Client: The target is an archaeal peptidyl-prolyl cis-trans isomerase.

Target sequence: MSIVERGDTVKIHYVGKLVDESVFDTSMRDVAKEARIYDDSKDYSPFEFIVGSGKAIKGIDEAVIGMKKNEVKEITVPPDKAYGITGEHPMAGKTLVFKIKIIEIYKRYDDVRVPM

Starting nanobody sequence: QVQLQESGGGTVQPGGSLKLSCSAAPEDFHPSQLNGWFRQAPGQEREFVAGISSDGGRIYYADSVKGRFTISRDNAMNAVYLQMNSVKAEDTAVYYCAAFEIIYMVDPGPIEIYWGQGTQVTVSS

In silico complex, binder last:
Amino acid sequence: MSIVERGDTVKIHYVGKLVDESVFDTSMRDVAKEARIYDDSKDYSPFEFIVGSGKAIKGIDEAVIGMKKNEVKEITVPPDKAYGITGEHPMAGKTLVFKIKIIEIYKRYDDVRVPM
Amino acid sequence: QVQLQESGGGTVQPGGSLKLSCSAAPEDFHPSQLNGWFRQAPGQEREFVAGISSDGGRIYYADSVKGRFTISRDNAMNAVYLQMNSVKAEDTAVYYCAAFEIIYMVDPGPIEIYWGQGTQVTVSS
Repeated sequence: MSIVERGDTVKIHYVGKLVDESVFDTSMRDVAKEARIYDDSKDYSPFEFIVGSGKAIKGIDEAVIGMKKNEVKEITVPPDKAYGITGEHPMAGKTLVFKIKIIEIYKRYDDVRVPM
Repeated sequence: QVQLQESGGGTVQPGGSLKLSCSAAPEDFHPSQLNGWFRQAPGQEREFVAGISSDGGRIYYADSVKGRFTISRDNAMNAVYLQMNSVKAEDTAVYYCAAFEIIYMVDPGPIEIYWGQGTQVTVSS
């Protein structure tokens, strides 16, 4: 049973909510339609990223470490691990709630992990 | 291309109200396409104030204005409005109408934002 580690590639499904429970983003088409945020220009499939690469916001990048395939986790992400305390992003200054499911883990058996 | 014209700026007393308008030519009507308001005070970074999706279904506010400001749109008039109530001295800034798109919010990459000319709001007793 593999767990997510830094340097692995993962695919996740997610639902992102504001603290008032309104959905602001999701990888799932049916959730987007139900929340009335569906956009036909968006590819609704698992979000793929290398853990630790900065492709996902810091709170998600950290939270997936130690998760197993098909595991679901709900996290509360403070602004400094999301879009910053201030700035031009519409979500700047906001605490966010994400529900994350690990869809796939691609291990890097031989890769050299970047020292931190 | 995006054409944005702001109006409604001016001087207002603390606790007062002001309504800003933006004439925005519509391109698309779906949730990833947004119009909004940003502001910049002298010596400060430009900050997000409020945003509304082109279909009107998604509305966002900066915490500093939530409960005091209301964003709305009138698609028949091609207009986006910012109703500013209970204004404070810290609301003094140049207010910019903007157009932008956010497809994947979990990706922290930069957002391309198209700006209007700006309109000054001054809160002065």

Consultant: All structures and binding outcomes here are computed predictions, not assay measurements.

Client: The first design is R58A+P108D, numbering sequentially along the chain. The binder's Arg58, in CDR2, touches target Ile37, while Pro108, in CDR3, rests against target Ala56 and Ile57. What happens?

Consultant: The pair is predicted to destabilize the complex greatly, and no reliable pose emerges. Alanine may be too short to reach Ile37, and aspartate puts a charge beside nonpolar side chains, but their effects cannot be separated. The starting nanobody remains the parent.

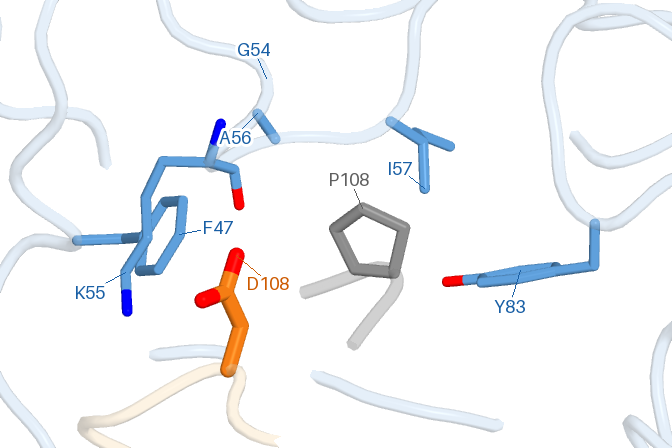
P108D laid onto the parent's pose, with the old side chain gray, the new one orange and target residues, including Ala56 and Ile57, blue. In every panel, a dashed line is a polar contact in that particular model; some don't hold up in repeat predictions, and the text doesn't count them.

Client: What about Y104S? This CDR3 tyrosine lies against target Lys42.

Consultant: It is predicted to destabilize the complex and is dropped. Serine offers the lysine far less surface than a ring does, but the pose is too uncertain to establish a cause.

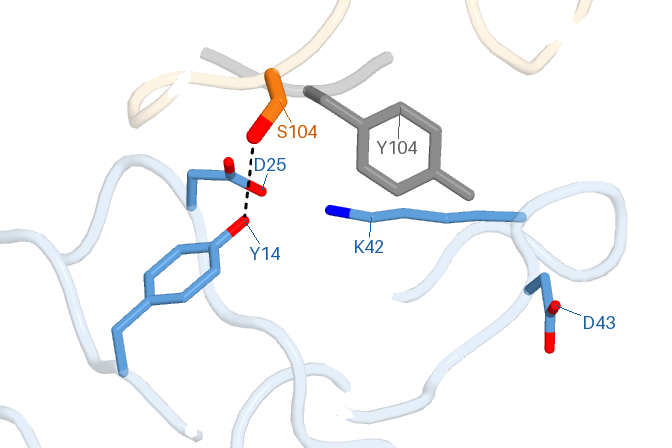
Y104S with target Tyr14, Asp25, Lys42 and Asp43.

Client: P31G+S32W changes CDR1, where Pro31 grazes target Asp39, and Ser32 grazes both Asp39 and Ser41.

Consultant: These mutations are predicted to destabilize the complex, so neither is kept. There is no dependable pose. Glycine might loosen the loop, or tryptophan might crowd the edge of the interface.

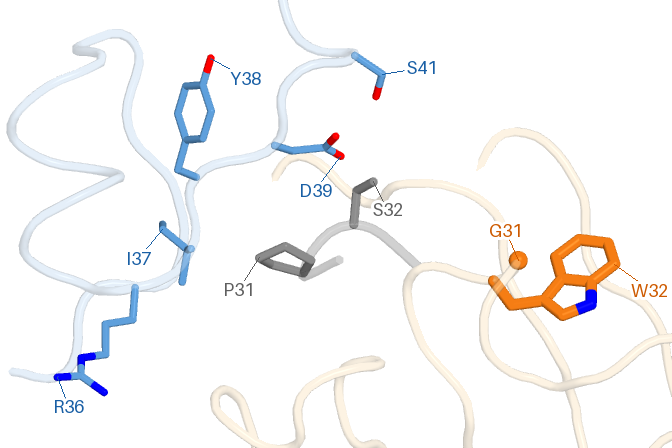
P31G+S32W laid onto the parent's pose, near target Asp39 and Ser41.

Client: And F100N+I111Q? In CDR3, Phe100 sits on target Pro90 and Ile111 on target His89.

Consultant: A large destabilization is predicted, and the parent stands. The binder cannot be placed with confidence. Two polar amides probably cover these target rings poorly, though either mutation could account for most of the loss.

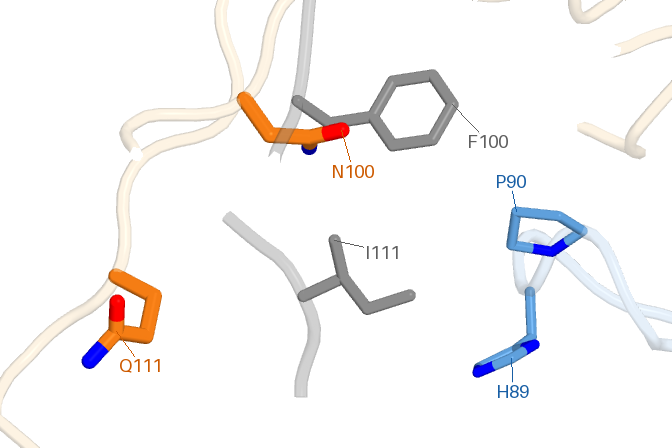
F100N+I111Q laid onto the parent's pose, beside target His89 and Pro90.

Client: How does I113Y fare? Ile113, in CDR3, leans on target Glu88.

Consultant: It is predicted to stabilize the complex and joins the parent. Tyr113 hydrogen-bonds to the backbone of Glu88, which an isoleucine side chain cannot do, and that plausibly explains the gain. Elsewhere, binder Tyr60 gains contact with target Pro90, and binder Tyr104 with target Phe47, while binder Ile111 eases away from target His89.

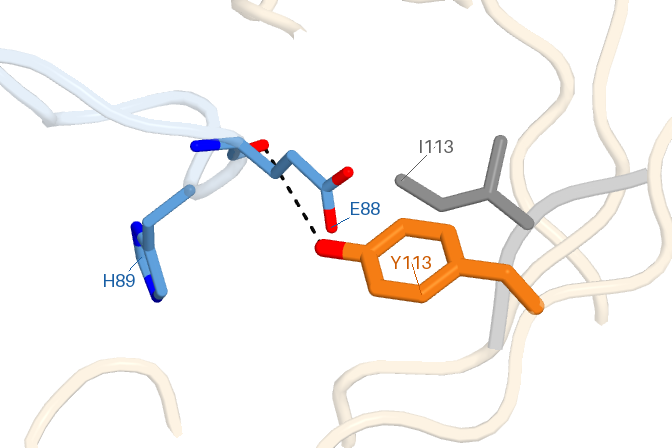
I113Y with target Glu88 and His89.

Client: The binder's Ile111 now only brushes target His89. What does I111W do?

Consultant: The prediction is a less stable complex. Tryptophan does settle against His89, but binder Tyr104 loses its contact with target Lys42. Accommodating the large ring may disturb the rest of CDR3, so a new local contact need not be a net gain. Ile111 stays.

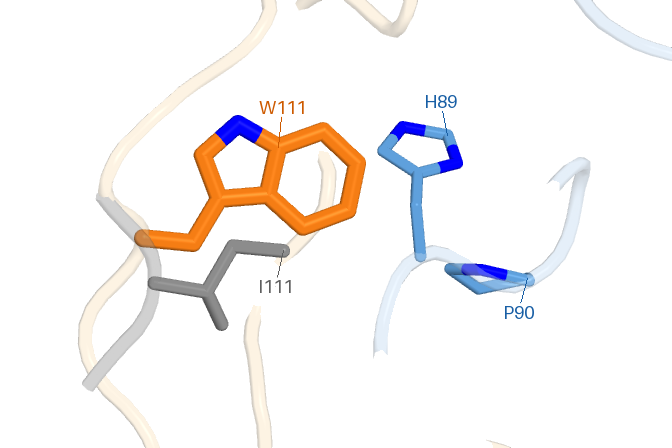
I111W with target His89 and Pro90.

Client: Y113E replaces the binder tyrosine that bonds to the backbone of target Glu88. What follows?

Consultant: This is predicted to destabilize the complex. Glu113 finds no lasting partner, perhaps because Glu88 repels it, and the pose shifts. Binder Ile103 gains a backbone hydrogen bond to target His89, and binder Tyr104 meets target Phe24 and Asp25 while leaving Lys42. However, binder Phe100 comes off target Pro90, and a salt bridge from binder Lys66 to target Asp20 disappears. The parent is unchanged.

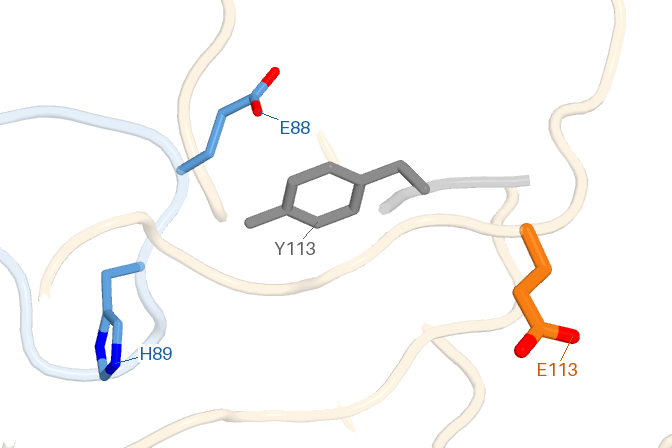
Y113E with target Glu88 and His89.

Client: Next is R58W+I111S. In the current parent, Arg58 touches target Ile37 and forms a salt bridge with target Asp39, while Ile111 skims target His89.

Consultant: Together they are predicted to destabilize the complex severely, and both are discarded. No trustworthy pose results. Tryptophan cannot replace the charge pairing with Asp39, which is a likely cost, although the serine may contribute too.

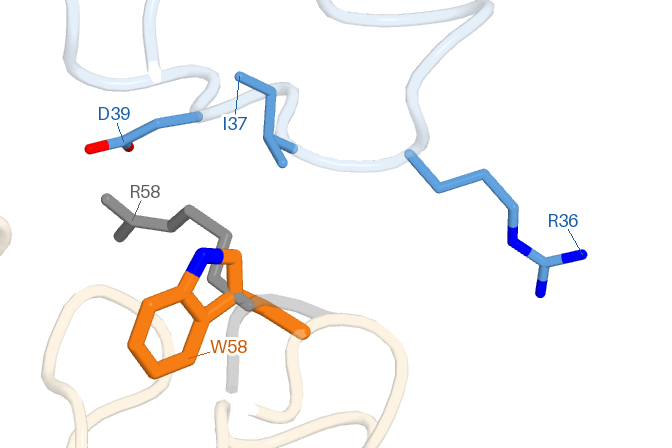
R58W with target Arg36, Ile37 and Asp39.

Client: What about Y60E? This CDR2 tyrosine covers target Pro90 and Met91.

Consultant: The complex is predicted to be far less stable, so Tyr60 stays. Glutamate keeps the Met91 contact but loses Pro90. Binder Arg58 gains a hydrogen bond to the backbone of target Phe24, and binder Ile111 returns to target His89, without making up the difference. The nonpolar proline and methionine probably suit an aromatic ring much better than a carboxylate, which is costly to take out of water.

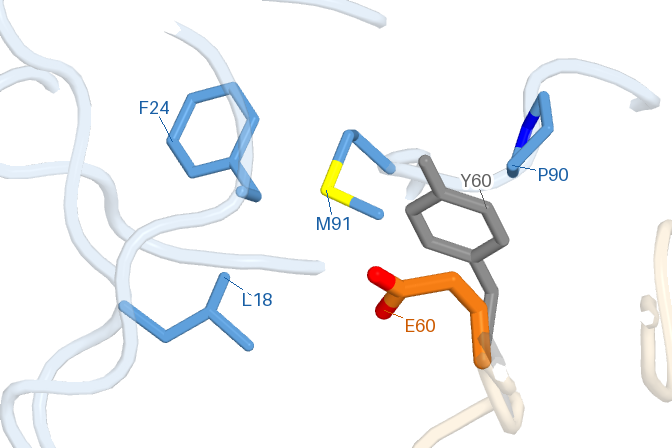
Y60E with target Phe24, Pro90 and Met91.

Client: R58Y changes only the binder arginine that meets target Ile37 and Asp39. How does it do?

Consultant: It is predicted to destabilize the complex greatly, and Arg58 is retained. The new contacts are uncertain, but this single mutation shows that the position matters in its own right. A neutral, rigid ring is presumably a poor substitute for a flexible, positive side chain beside Asp39.

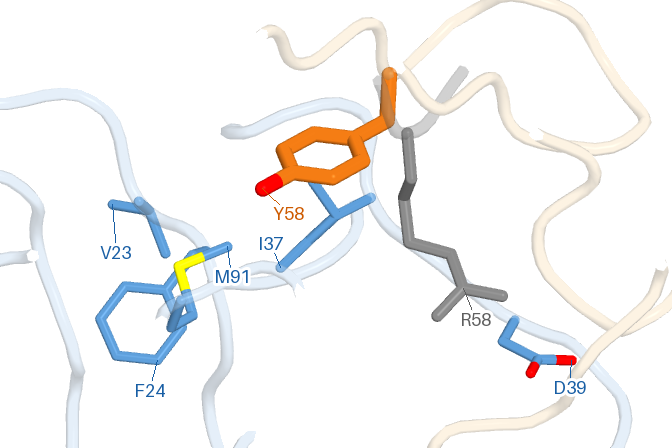
R58Y with target Phe24, Ile37 and Asp39.

Client: And Y113V, at the tyrosine bonded to the backbone of target Glu88?

Consultant: The predicted destabilization is large, so tyrosine stays. Valine makes no steady target contact. Binder Phe48 also loses target His89, and binder Tyr60 and Phe100 both lose target Pro90. Valine seems too short to reach Glu88 as isoleucine and tyrosine do, which may loosen the hold on that whole target loop.

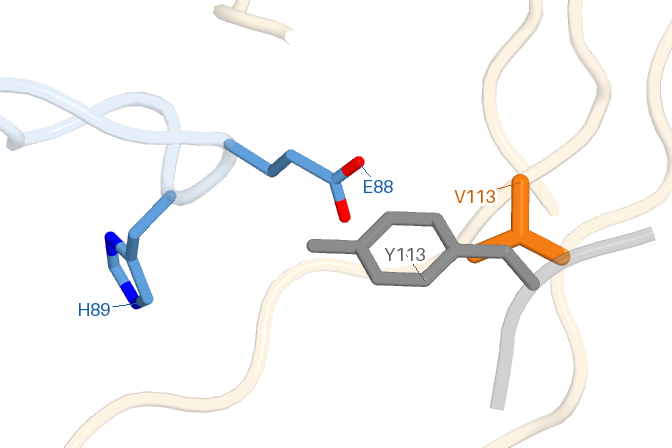
Y113V with target Glu88 and His89.

Client: Consider R58N+P108L. The binder's Arg58 meets target Ile37 and Asp39, and its Pro108 meets target Ala56 and Ile57.

Consultant: This pair is predicted to destabilize the complex sharply and is not adopted. There is no convincing pose to inspect. Short, neutral asparagine would forfeit the salt bridge, which could be enough to explain the result, so leucine's own effect is unknown.

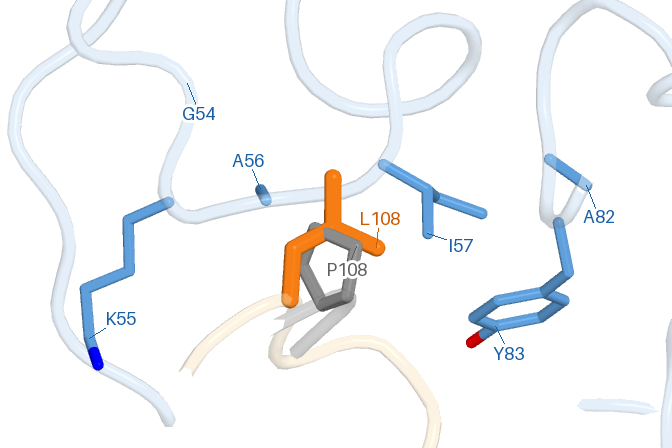
P108L with target Ala56, Ile57 and Tyr83.

Client: What of M105H+P108Y? In CDR3, Met105 nestles against target Phe24, Asp25 and Met91, and its backbone hydrogen-bonds to target Asp25 and Tyr83. Pro108 still rests on target Ala56 and Ile57.

Consultant: A much less stable complex is predicted, with no clear pose, and the parent stands. Histidine is more polar and less pliable than methionine, and tyrosine may be too bulky for proline's place. Either could unseat the loop.

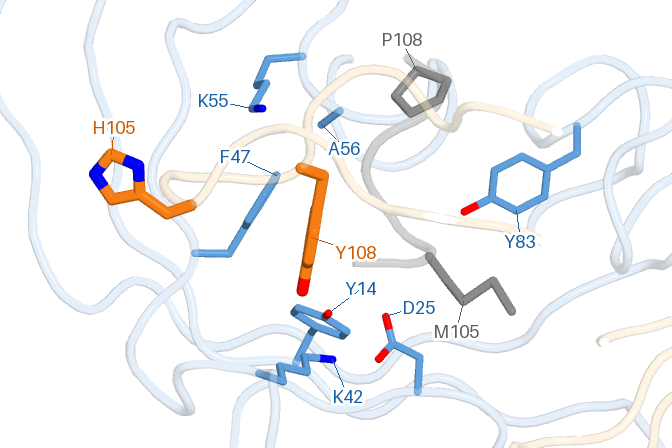
M105H+P108Y laid onto the parent's pose, with target Asp25, Ala56 and Tyr83.

Client: R58K+V106A changes the arginine beside target Ile37 and Asp39, plus a CDR3 valine. Val106 sits among target Tyr14, Phe47, Ile60 and Phe98, with backbone hydrogen bonds to target Ile57 and Tyr83.

Consultant: The design is predicted to destabilize the complex and is set aside. Lys58 keeps Ile37 but misses Asp39 despite its charge, and Ala106 only grazes target Lys55. Binder Tyr104 gains a backbone bond to Tyr83 but leaves Phe47, and binder Tyr60 leaves target Pro90. Both the vacated hydrophobic pocket and the missing salt bridge are plausible causes.

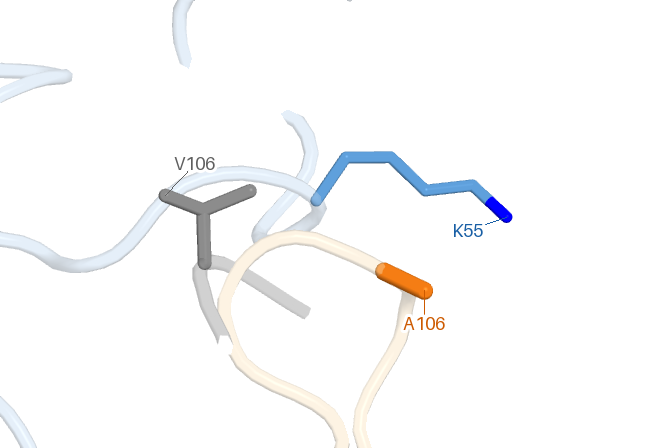
V106A near target Lys55, with the parent laid onto the new pose.

Client: How about I103D+Y104S in CDR3? Ile103 lightly touches target Lys42, and Tyr104 lies against target Lys42 and Phe47.

Consultant: This combination is predicted to stabilize the complex, and both mutations join I113Y in the parent. Asp103 only brushes Lys42, and Ser104 skims target Tyr14, Asp25, Phe47 and Tyr83. Binder Asp107 now contacts Phe47 and makes a backbone hydrogen bond to Tyr83, while binder Val106 loses its own bond to that residue.

An acid near Lys42 may help, as may a resettled loop. Since Y104S alone is unfavorable in the starting nanobody, its effect may depend on its surroundings, or Asp103 may outweigh its cost.

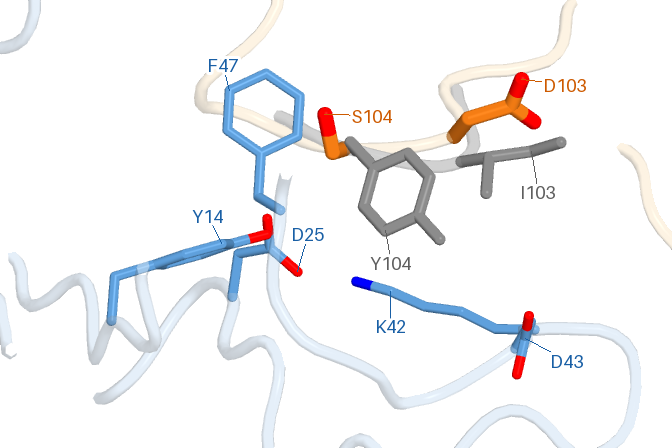
I103D+Y104S with target Tyr14, Asp25, Lys42 and Phe47.

Client: And Q33K+P108L? Gln33, in CDR1, has no steady target partner, and Pro108 now lies against target Lys55, Ala56 and Ile57.

Consultant: A more stable complex is predicted, and both are kept. Leu108 contacts target Ala56, Ile57 and Tyr83, and its backbone hydrogen-bonds to that of Lys55. Lys33 just reaches target Asp39, Ser41 and Lys42. Backbone bonds also form from binder Asp103 to target Lys42 and from binder Val106 to target Tyr83.

Leucine supplies the backbone NH that proline lacks while remaining nonpolar, and lysine may benefit from nearby Asp39. Neither is tested alone, so the credit cannot be assigned. The result does suggest that R58N is the main liability in R58N+P108L.

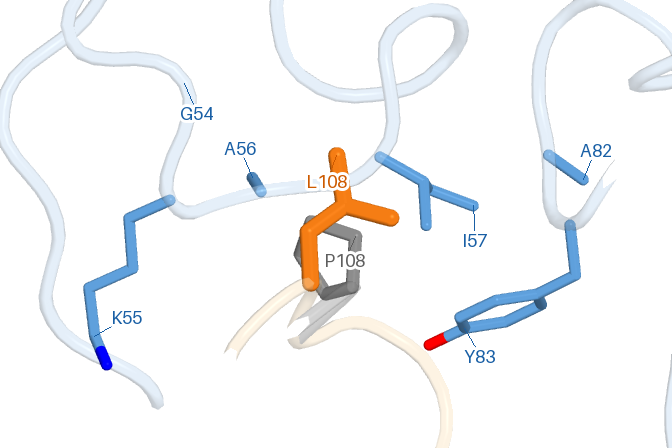
P108L with target Lys55, Ala56, Ile57 and Tyr83.

Client: Which design is best overall?

Consultant: It is Q33K+I103D+Y104S+P108L+I113Y, predicted to form a far more stable complex than the starting nanobody, with a confidently modelled interface.

Final sequence: QVQLQESGGGTVQPGGSLKLSCSAAPEDFHPSKLNGWFRQAPGQEREFVAGISSDGGRIYYADSVKGRFTISRDNAMNAVYLQMNSVKAEDTAVYYCAAFEIDSMVDLGPIEYYWGQGTQVTVSS

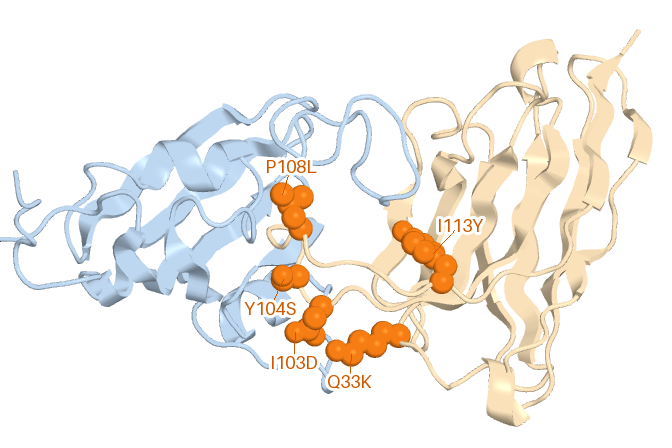
The whole final complex, with the target pale blue, the binder pale orange and side chains that differ from the start as orange spheres.

Client: So what does this target want from a binder?

Consultant: The predictions favor a CDR3 that combines nonpolar side chains with backbone hydrogen bonds. Met105 lies on target Phe24 and Asp25, Val106 fills the largely aromatic pocket, and Leu108 covers target Ala56 and Ile57. Aspartate at 103 and serine at 104 are favored as a pair.

Around target Glu88 to Met91, the models favor aromatic binder residues: Tyr60, Phe100 and the framework's Phe38, Phe48 and Trp115, though those three are never varied. Tyrosine is the best residue tried at 113, even though its bond to Glu88 is not among the final design's contacts.

Charge pairs complete the interface. Binder Arg58 meets target Asp39, and every design replacing it fares worse. The unvaried binder residues Arg46, Asp63 and Asp107 pair with target Glu88, Lys94 and Lys55, respectively.

The predictions argue against tyrosine at 58, glutamate at 60 or 113, valine at 113, tryptophan at 111 and Y104S alone. With less certainty, because the mutations come in pairs, they also disfavor shrinking Val106, putting polar side chains at 100, 105, 108 or 111, and P31G+S32W in CDR1.